# Binding a bacterial medium-chain acyl-ACP hydrolase

The target is a medium-chain acyl-[acyl-carrier-protein] hydrolase from Pseudomonadota, an enzyme that releases fatty acids from their carrier protein. Its site combines a largely nonpolar β-strand, the helices around it and a methionine-rich helical patch bordered by acidic residues.

Target sequence: MREAPCHRLDSLLADIESALPSLLDRPYAFFGHSMGATVAFELTRRLQAAGLPAPRHLFLSGRSAPQLPSRRAPIHALPHVEFIDTLRKFSGTPAEVLAHEELMEMMVPIMRVDFEALETWHYEPGAPFDIPVSVFGGLADEAVPMENLDAWASCTSARFKRHMFPGGHFFIQQHYPAMLNIVARALEDY

The binder is a 92-residue minibinder. Its first two helices lie over the methionine-rich patch and nearby loops, while its first strand pairs with the target's strand.

Starting binder sequence: MRRRKFLGPQEYFEWFRELIRELLREYEEAKRRGSRRARREARRLRRKLELAALAFFRSEQRVFVVRIDENGEDVETSPAQVRFFREYARVQ

Structure prediction before any mutation:
């Protein structure tokens, strides 16, 4: 039987936290896309609870706010072929990698663990951060509509901004230079 | 062993995609050769593929610490990349 959802995500987050202290010697922000946005959100809550330096800004891309119900069925338990087909549609993974049977046999168990941890993670309501939040989305990303990005505003009592780009879920691959300029300006001006 | 700079989000996607492509190509070539030396190389490359795949596909790799260094330049890194570069350099 699979581990309890919070334990599995807790293990993932603990591993990240073990690497963080060497990176927190200066003011910093988190940037997270898709599943990484959820990880950045929860990691920030854990850092604050531990009394460790929190990020001064959250840049969250391609992900609906955590209090909203998922618009997608969980995929972590799909049969192998369906799981690969879903990754082909939703991942930026090179086609030759997804077509490589032996590599994918090694990869799929790893990916299923990550998806399970995030898909069974239970959002617990809490006080909003006093941390500015900027969110990014694709105009054609049907899984993450604009209103679901706007819902991130309730997770912060500080400044909130939303930035939209042409494209679907992979908009980040085509607009990353513009996104970096927005990130740099936010860190410089504020 | 030389320490590598952490990769920013753009460099992360491009660098790891190309690393995995190259490792996969080399792995398949070593498997095709089939000699004792080539099989040892294939096992080494498979270990490197495993590390690179873990670093690229895990959701923690999609969280980046972003900051301005003392020269006013943006510096991006991922906590999981710290572990990857350390372990990858150790593969023999």
């Amino acid at each position: 039987m699979r581990e309890a959802p919070c334990h599995r995500l807790d293990s993932l987050l603990a591993d990240i936290e073990s690497a963080l202290p060497s990176l927190l010697d200066r003011p910093y922000a988190f940037f997270g896309h898709s599943m990484g946005a959820t990880v950045a959100f929860e990691l920030t809550r854990r850092l604050q609870a531990a009394g460790l330096p929190a990020p001064r800004h959250l840049f969250l891309s391609g992900r609906s706010a955590p209090q909203l119900p998922s618009r997608r069925a969980p995929i972590h338990a799909l049969p192998h072929v369906e799981f690969i087909d879903t990754l082909r549609k939703f991942s930026g993974t090179p086609a030759e990698v997804l077509a490589h049977e032996e590599l994918m046999e090694m990869m799929v168990p790893i990916m299923r663990v990550d998806f399970e941890a995030l898909e069974t993670w239970h959002y617990e309501p809490g006080a909003p951060f006093d941390i500015p939040v900027s969110v990014f989305g694709g105009l054609a990303d049907e899984a993450v509509p604009m209103e679901n990005l706007d819902a991130w505003a309730s997770c912060t009592s500080a400044r909130f901004k939303r930035h939209m780009f042409p494209g679907g879920h992979f908009f980040i691959q085509q607009h990353y230079p513009a996104m970096l300029n927005i990130v740099a300006r936010a860190l410089e001006d504020y | 062993m030389r320490r590598r700079k952490f990769l920013g989000p753009q460099e992360y996607f491009e660098w790891f995609r190309e690393l995995i492509r190259e490792l996969l190509r080399e792995y398949e070539e070593a498997k095709r050769r089939g000699s004792r030396r080539a099989r040892r190389e294939a096992r080494r490359l498979r270990r490197k593929l495993e590390l690179a795949a873990l670093a690229f596909f895990r959701s923690e790799q999609r969280v980046f610490v972003v900051r301005i260094d003392e020269n006013g330049e943006d510096v991006e890194t991922s906590p999981a990349q710290v572990r990857f570069f350390r372990e990858y350099a150790r593969v023999q």

All structures and binding effects described here come from computation rather than measurement. Each mutant alters the binder and is compared with the running best, initially the starting design.

## The helical face and the entry to the strand

E28D, in the first helix, is predicted to be neutral. The shorter Asp28 keeps the hydrogen bond to target His100 and no longer lies close to the like charge of target Glu102. Relieving that repulsion apparently counts for little, and Glu28 stays.

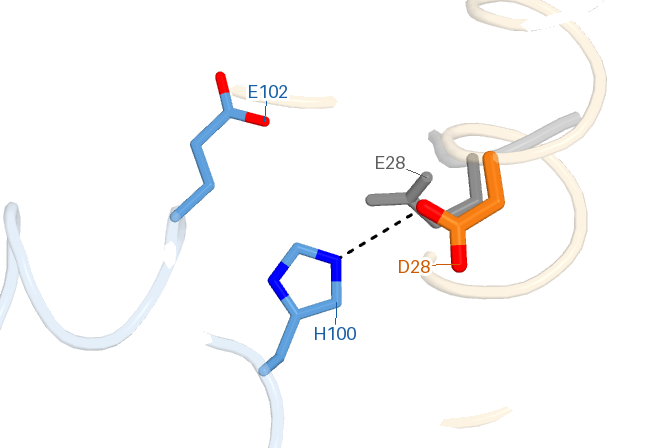
E28D beside target His100 and Glu102, with the old side chain in gray, the new one in orange and target residues in blue. The close-ups each come from a single predicted structure, whose polar contacts are dashed; the text counts only contacts that most of the models share.

R17K, in the same helix, is predicted to be tolerated, without a gain. Lysine rests against target Pro94 as arginine does, which suggests that either long side chain can cover the proline ring. The starting design remains the running best.

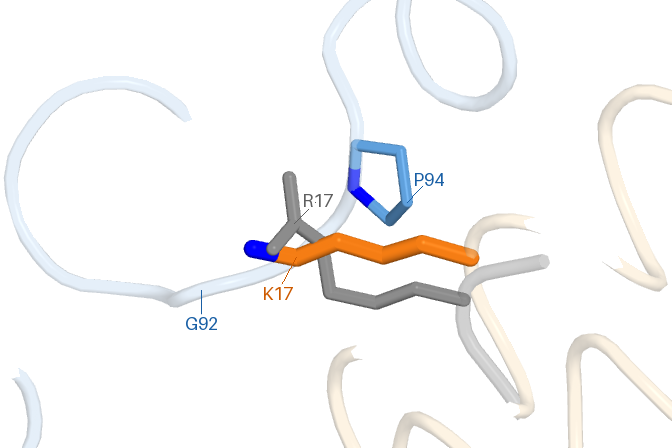
R17K with target Gly92 and Pro94.

F57I, in the second helix, leaves predicted binding about the same and is not kept. Isoleucine touches target Met107 and Met111 just as phenylalanine does, so in this background these flexible side chains seem not to require an aromatic partner.

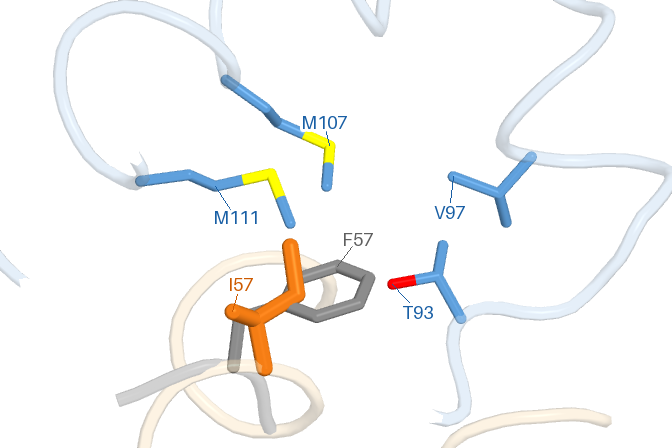
F57I among target Thr93, Val97, Met107 and Met111.

The V63P mutant, altered in the loop just before the first strand, is predicted to bind far better. Proline sits against the same target residues as valine, Phe30, Val39 and Ala40. Elsewhere, binder Ile20 gains contact with target Pro94, and binder Phe56 with target Gly92.

The unchanged local partners do not explain so large an effect. Proline restricts backbone rotation, so it may hold the loop in a shape suited to the strand pairing that follows. This mutant becomes the running best.

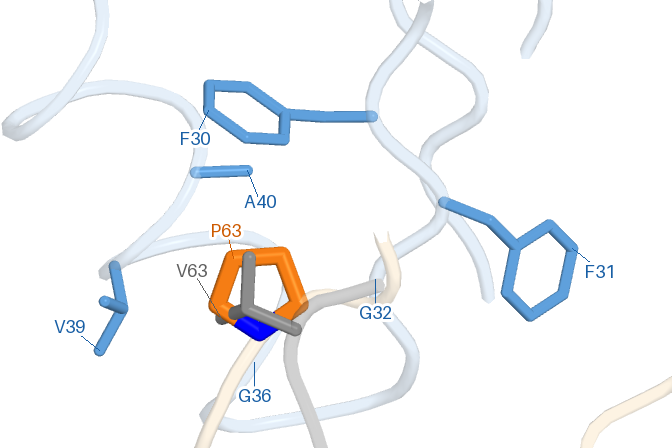
V63P with target Phe30, Val39, Ala40 and their neighbors.

At the next position, F64W is predicted to be neutral and is set aside. Both residues form a backbone hydrogen bond with target Phe31, a main-chain interaction to which a larger ring would be expected to add little.

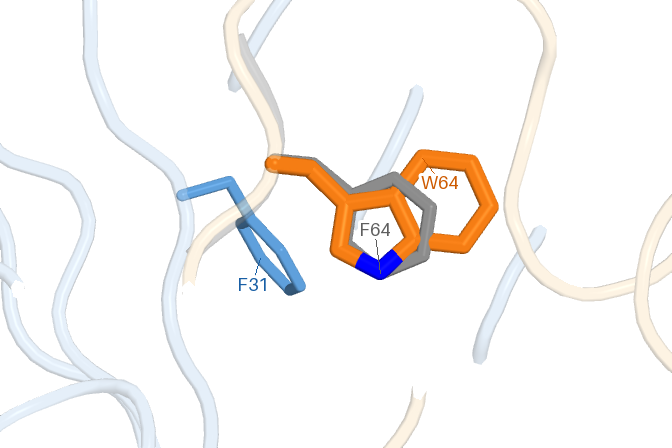
F64W beside target Phe31.

## Side chains along the first two helices

R21M is predicted to be tolerated but no better. Arg21, in the first helix, forms a salt bridge with target Glu96, whereas methionine lies against both Glu96 and Pro94 without pairing charges. Nonpolar contact may offset the lost bridge. Arginine is retained.

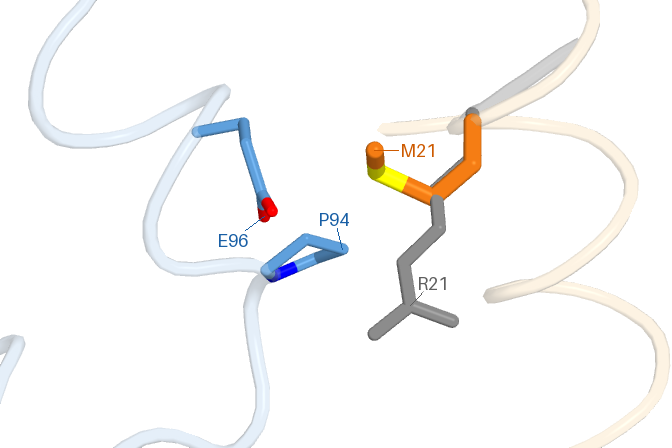
R21M with target Pro94 and Glu96.

The L54M mutant is predicted to bind about as well as the running best, which stands. From the second helix, leucine reaches target Met106, Met107 and Ile110, and methionine keeps the latter two. The patch seems to accept either hydrophobic shape.

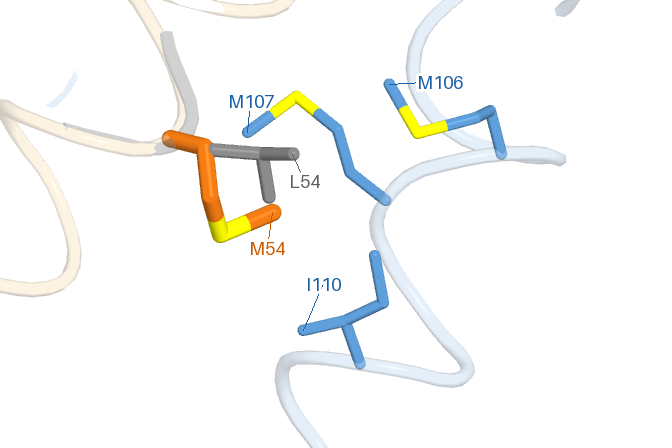
L54M with target Met106, Met107 and Ile110.

E60Q, near the end of the second helix, is predicted to be deleterious. Glu60 hydrogen-bonds to target Ser91 and to the backbone of Gly92. Glutamine keeps the Gly92 bond but loses its hold on Ser91. The amide may fit this loop less well than the carboxylate, though that does not establish a need for charge. Glu60 stays.

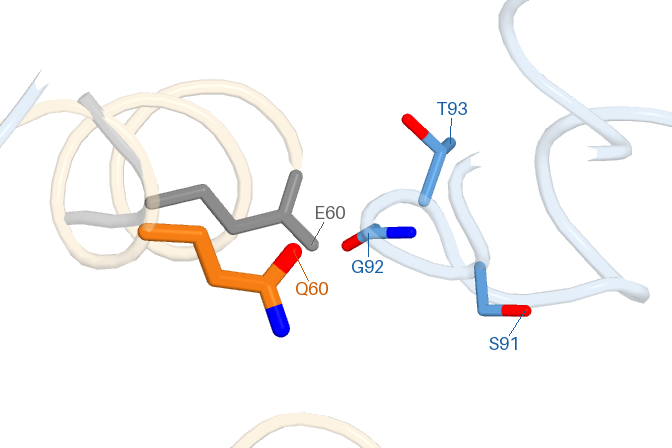
E60Q beside target Ser91, Gly92 and Thr93.

Y27H, in the first helix, is predicted to be neutral and is not adopted. Tyrosine hydrogen-bonds to target Glu102, while histidine only grazes target His100. The salt bridge from binder Lys31 to Glu102 also goes, as do binder Glu28's bond to His100 and its close approach to Glu102. This polar cluster appears to contribute little on balance.

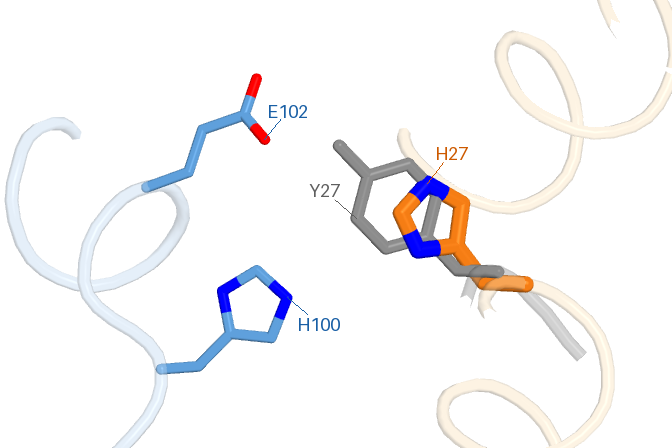
Y27H with target His100 and Glu102.

## The target's C-terminal helix and methionine patch

D74L, in the second strand, is predicted to be beneficial. Aspartate scarcely reaches target Leu187, whereas leucine settles against target Leu180, Val183 and Ala184. Nearby, binder Pro9 gains contact with Leu180, and binder Val66 with target Phe31. A carboxylate is costly to strip of water, so leucine probably suits this nonpolar helix face better. D74L joins V63P in the running best.

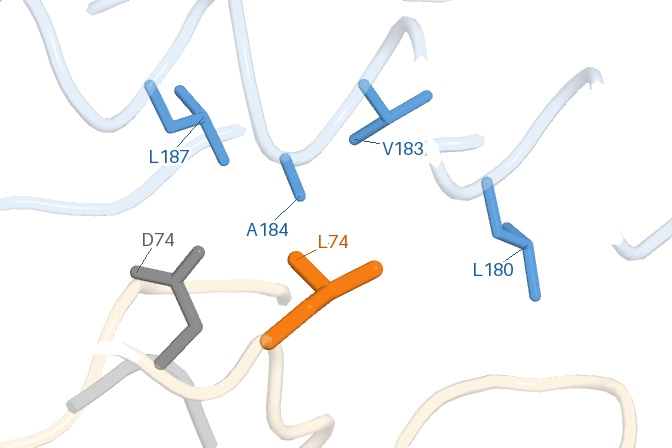
D74L with target Leu180, Val183, Ala184 and Leu187.

Q10N, early in the first helix, has a neutral predicted effect. Glutamine lies against target Tyr176, and the shorter asparagine only brushes it, implying that this side-chain contact is a minor one. Gln10 remains.

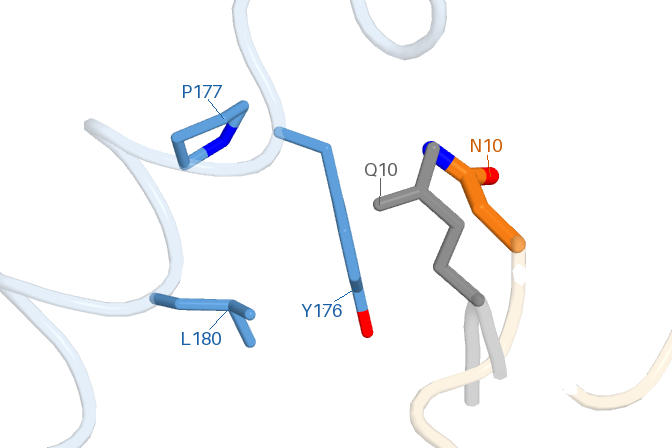
Q10N near target Tyr176, Pro177 and Leu180.

The F57L mutant is predicted to bind worse and is dropped. In the current running best, Phe57 spans target Met111, Asp114 and Phe115, but leucine retains only Met111. Lost reach is a plausible cause. The tolerated isoleucine is also smaller, but it preserves the contacts of its own background, where the ring has a different set of partners.

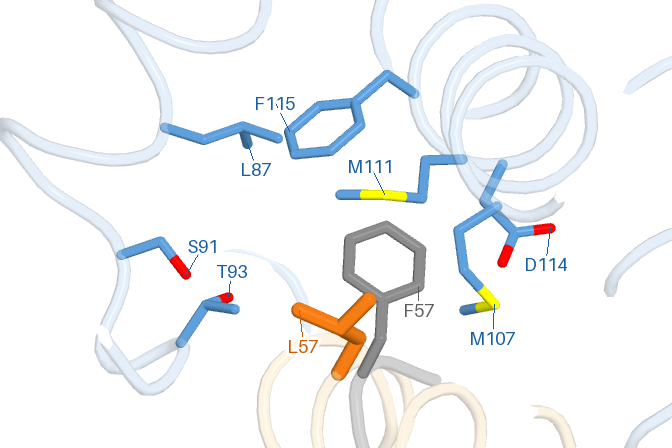
F57L with target Met107, Met111, Asp114, Phe115 and nearby residues.

## Around the target's N-terminal helix and strand

R67I, in the first strand, is predicted to be damaging. Arginine hydrogen-bonds to the backbone of target Leu23, Arg26 and Pro27 and leans on Arg26 and Tyr28. Isoleucine only touches Arg26. Its side chain cannot donate hydrogen bonds, and that loss likely outweighs relief from the like charge of Arg26. Arg67 is kept.

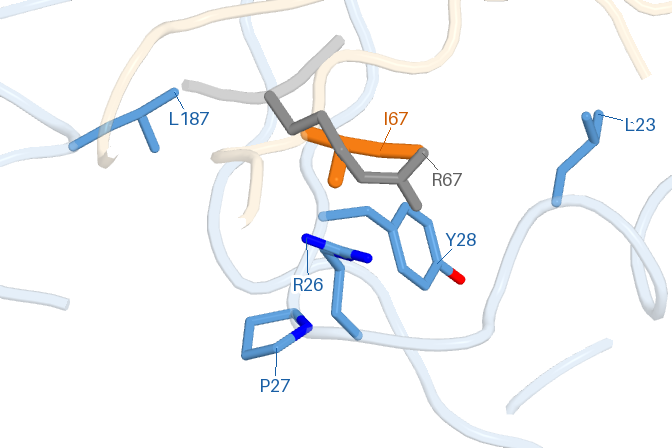
R67I with target Leu23, Arg26, Pro27 and Tyr28.

R3L, in the binder's opening loop, is predicted to be neutral. Arginine touches target Leu23, while leucine finds no lasting partner, so the contact seems dispensable. The running best is unchanged.

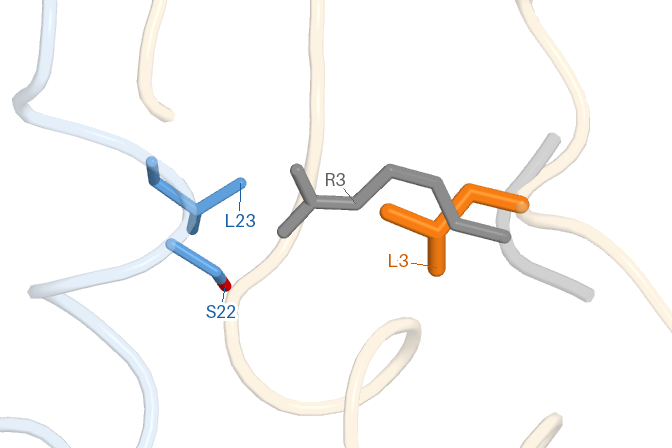
R3L near target Ser22 and Leu23.

The charge reversal R83E, in the third helix, is predicted to be tolerated, with no advantage. It removes the salt bridge to target Asp15, and binder Arg62 loses its own bridge to that residue. Competition from water may make these pairs worth little. The mutation is not carried forward.

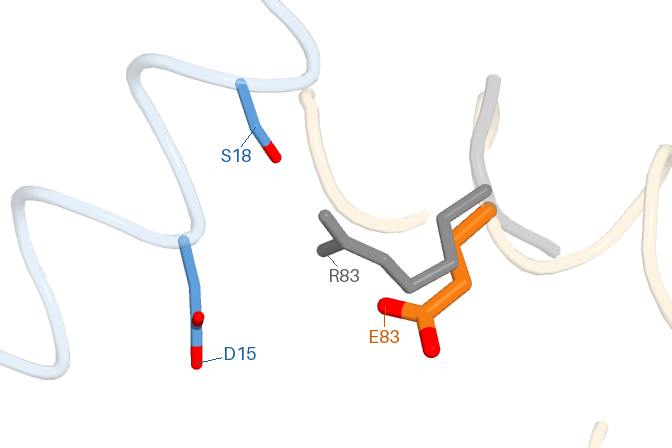
R83E near target Asp15 and Ser18.

E76M, in the second strand, is predicted to be advantageous. Glutamate has no persistent target contact, but methionine reaches the ring of target Phe31. Binder Gln10 also gains a backbone hydrogen bond to target Tyr176, and binder Arg67 trades its bond to the target's Arg26 backbone for a salt bridge with Asp25.

Alternate side chains on a strand point the same way, so Met76 probably extends the nonpolar surface of binder Leu74. E76M enters the running best.

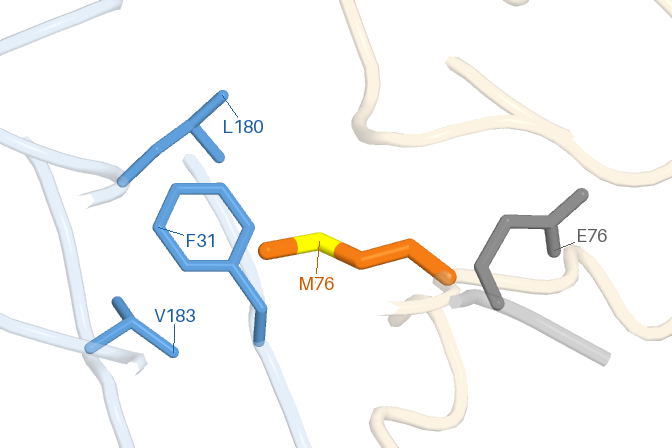
E76M with target Phe31, Leu180 and Val183.

## The tip of the second helix

E60L is predicted to be neutral and is not retained. Leucine gives up the hydrogen bonds to target Ser91 and Gly92 yet still rests against Ser91. Those bonds therefore appear inessential. Contact with Ser91, which glutamate and leucine share and glutamine lacks, may matter more, although the two mutations are made in different backgrounds.

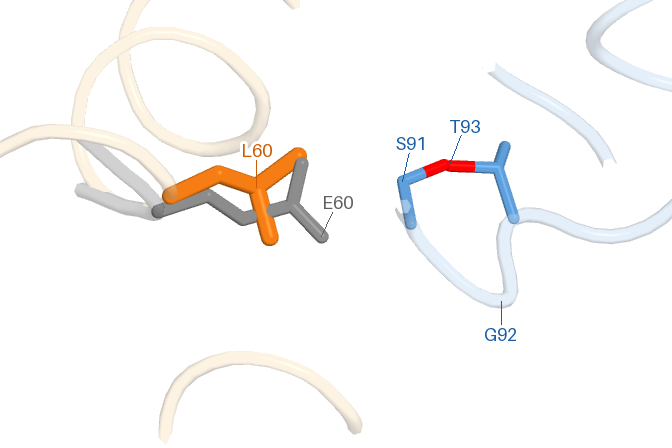
E60L beside target Ser91, Gly92 and Thr93.

The Q61W mutant is predicted to bind no better or worse. Tryptophan keeps glutamine's contact with target Phe115 and adds target Met35. The contacts do not reveal why the extra surface brings no gain, and Gln61 stays.

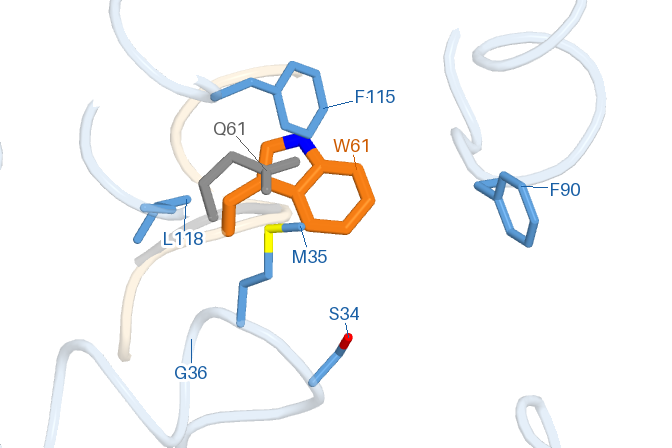
Q61W with target Met35, Phe115 and surrounding residues.

## The complete interface

The best design overall carries V63P, D74L and E76M. It is predicted to bind far better than the starting design, and its interface is modelled with confidence.

Final binder sequence: MRRRKFLGPQEYFEWFRELIRELLREYEEAKRRGSRRARREARRLRRKLELAALAFFRSEQRPFVVRIDENGELVMTSPAQVRFFREYARVQ

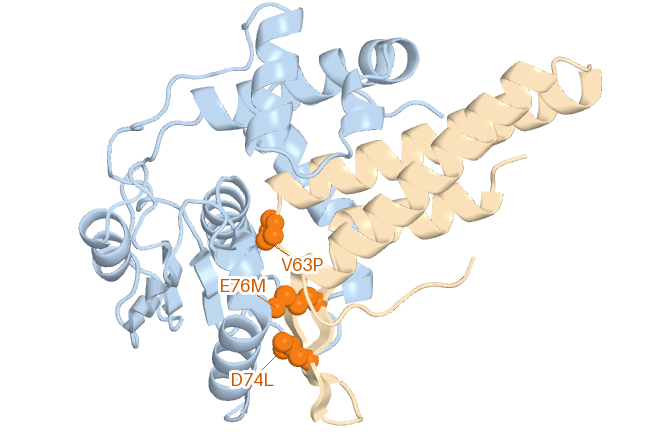
The final complex, with the target in pale blue, the binder in pale orange and the side chains changed by V63P, D74L and E76M as orange spheres.

The predictions favor a binder whose residues 64 and 66 pair through their backbones with target Phe31 and Ala29, preceded by proline at 63 against target Phe30, Val39 and Ala40. On the second strand they favor hydrophobic side chains over acids: leucine at 74 for target Leu180 and Val183, and methionine at 76 for target Phe31.

They also favor keeping binder Phe57 across target Met111, Asp114 and Phe115, and binder Arg67 for polar contacts with the target loop around Asp25 and Arg26. Position 60 accepts glutamate or leucine against target Ser91. Leucine at 57, glutamine at 60 and isoleucine at 67 are best avoided, as each is predicted to weaken binding. The polar contacts of binder positions 21, 27 and 83 can each be given up at little predicted cost.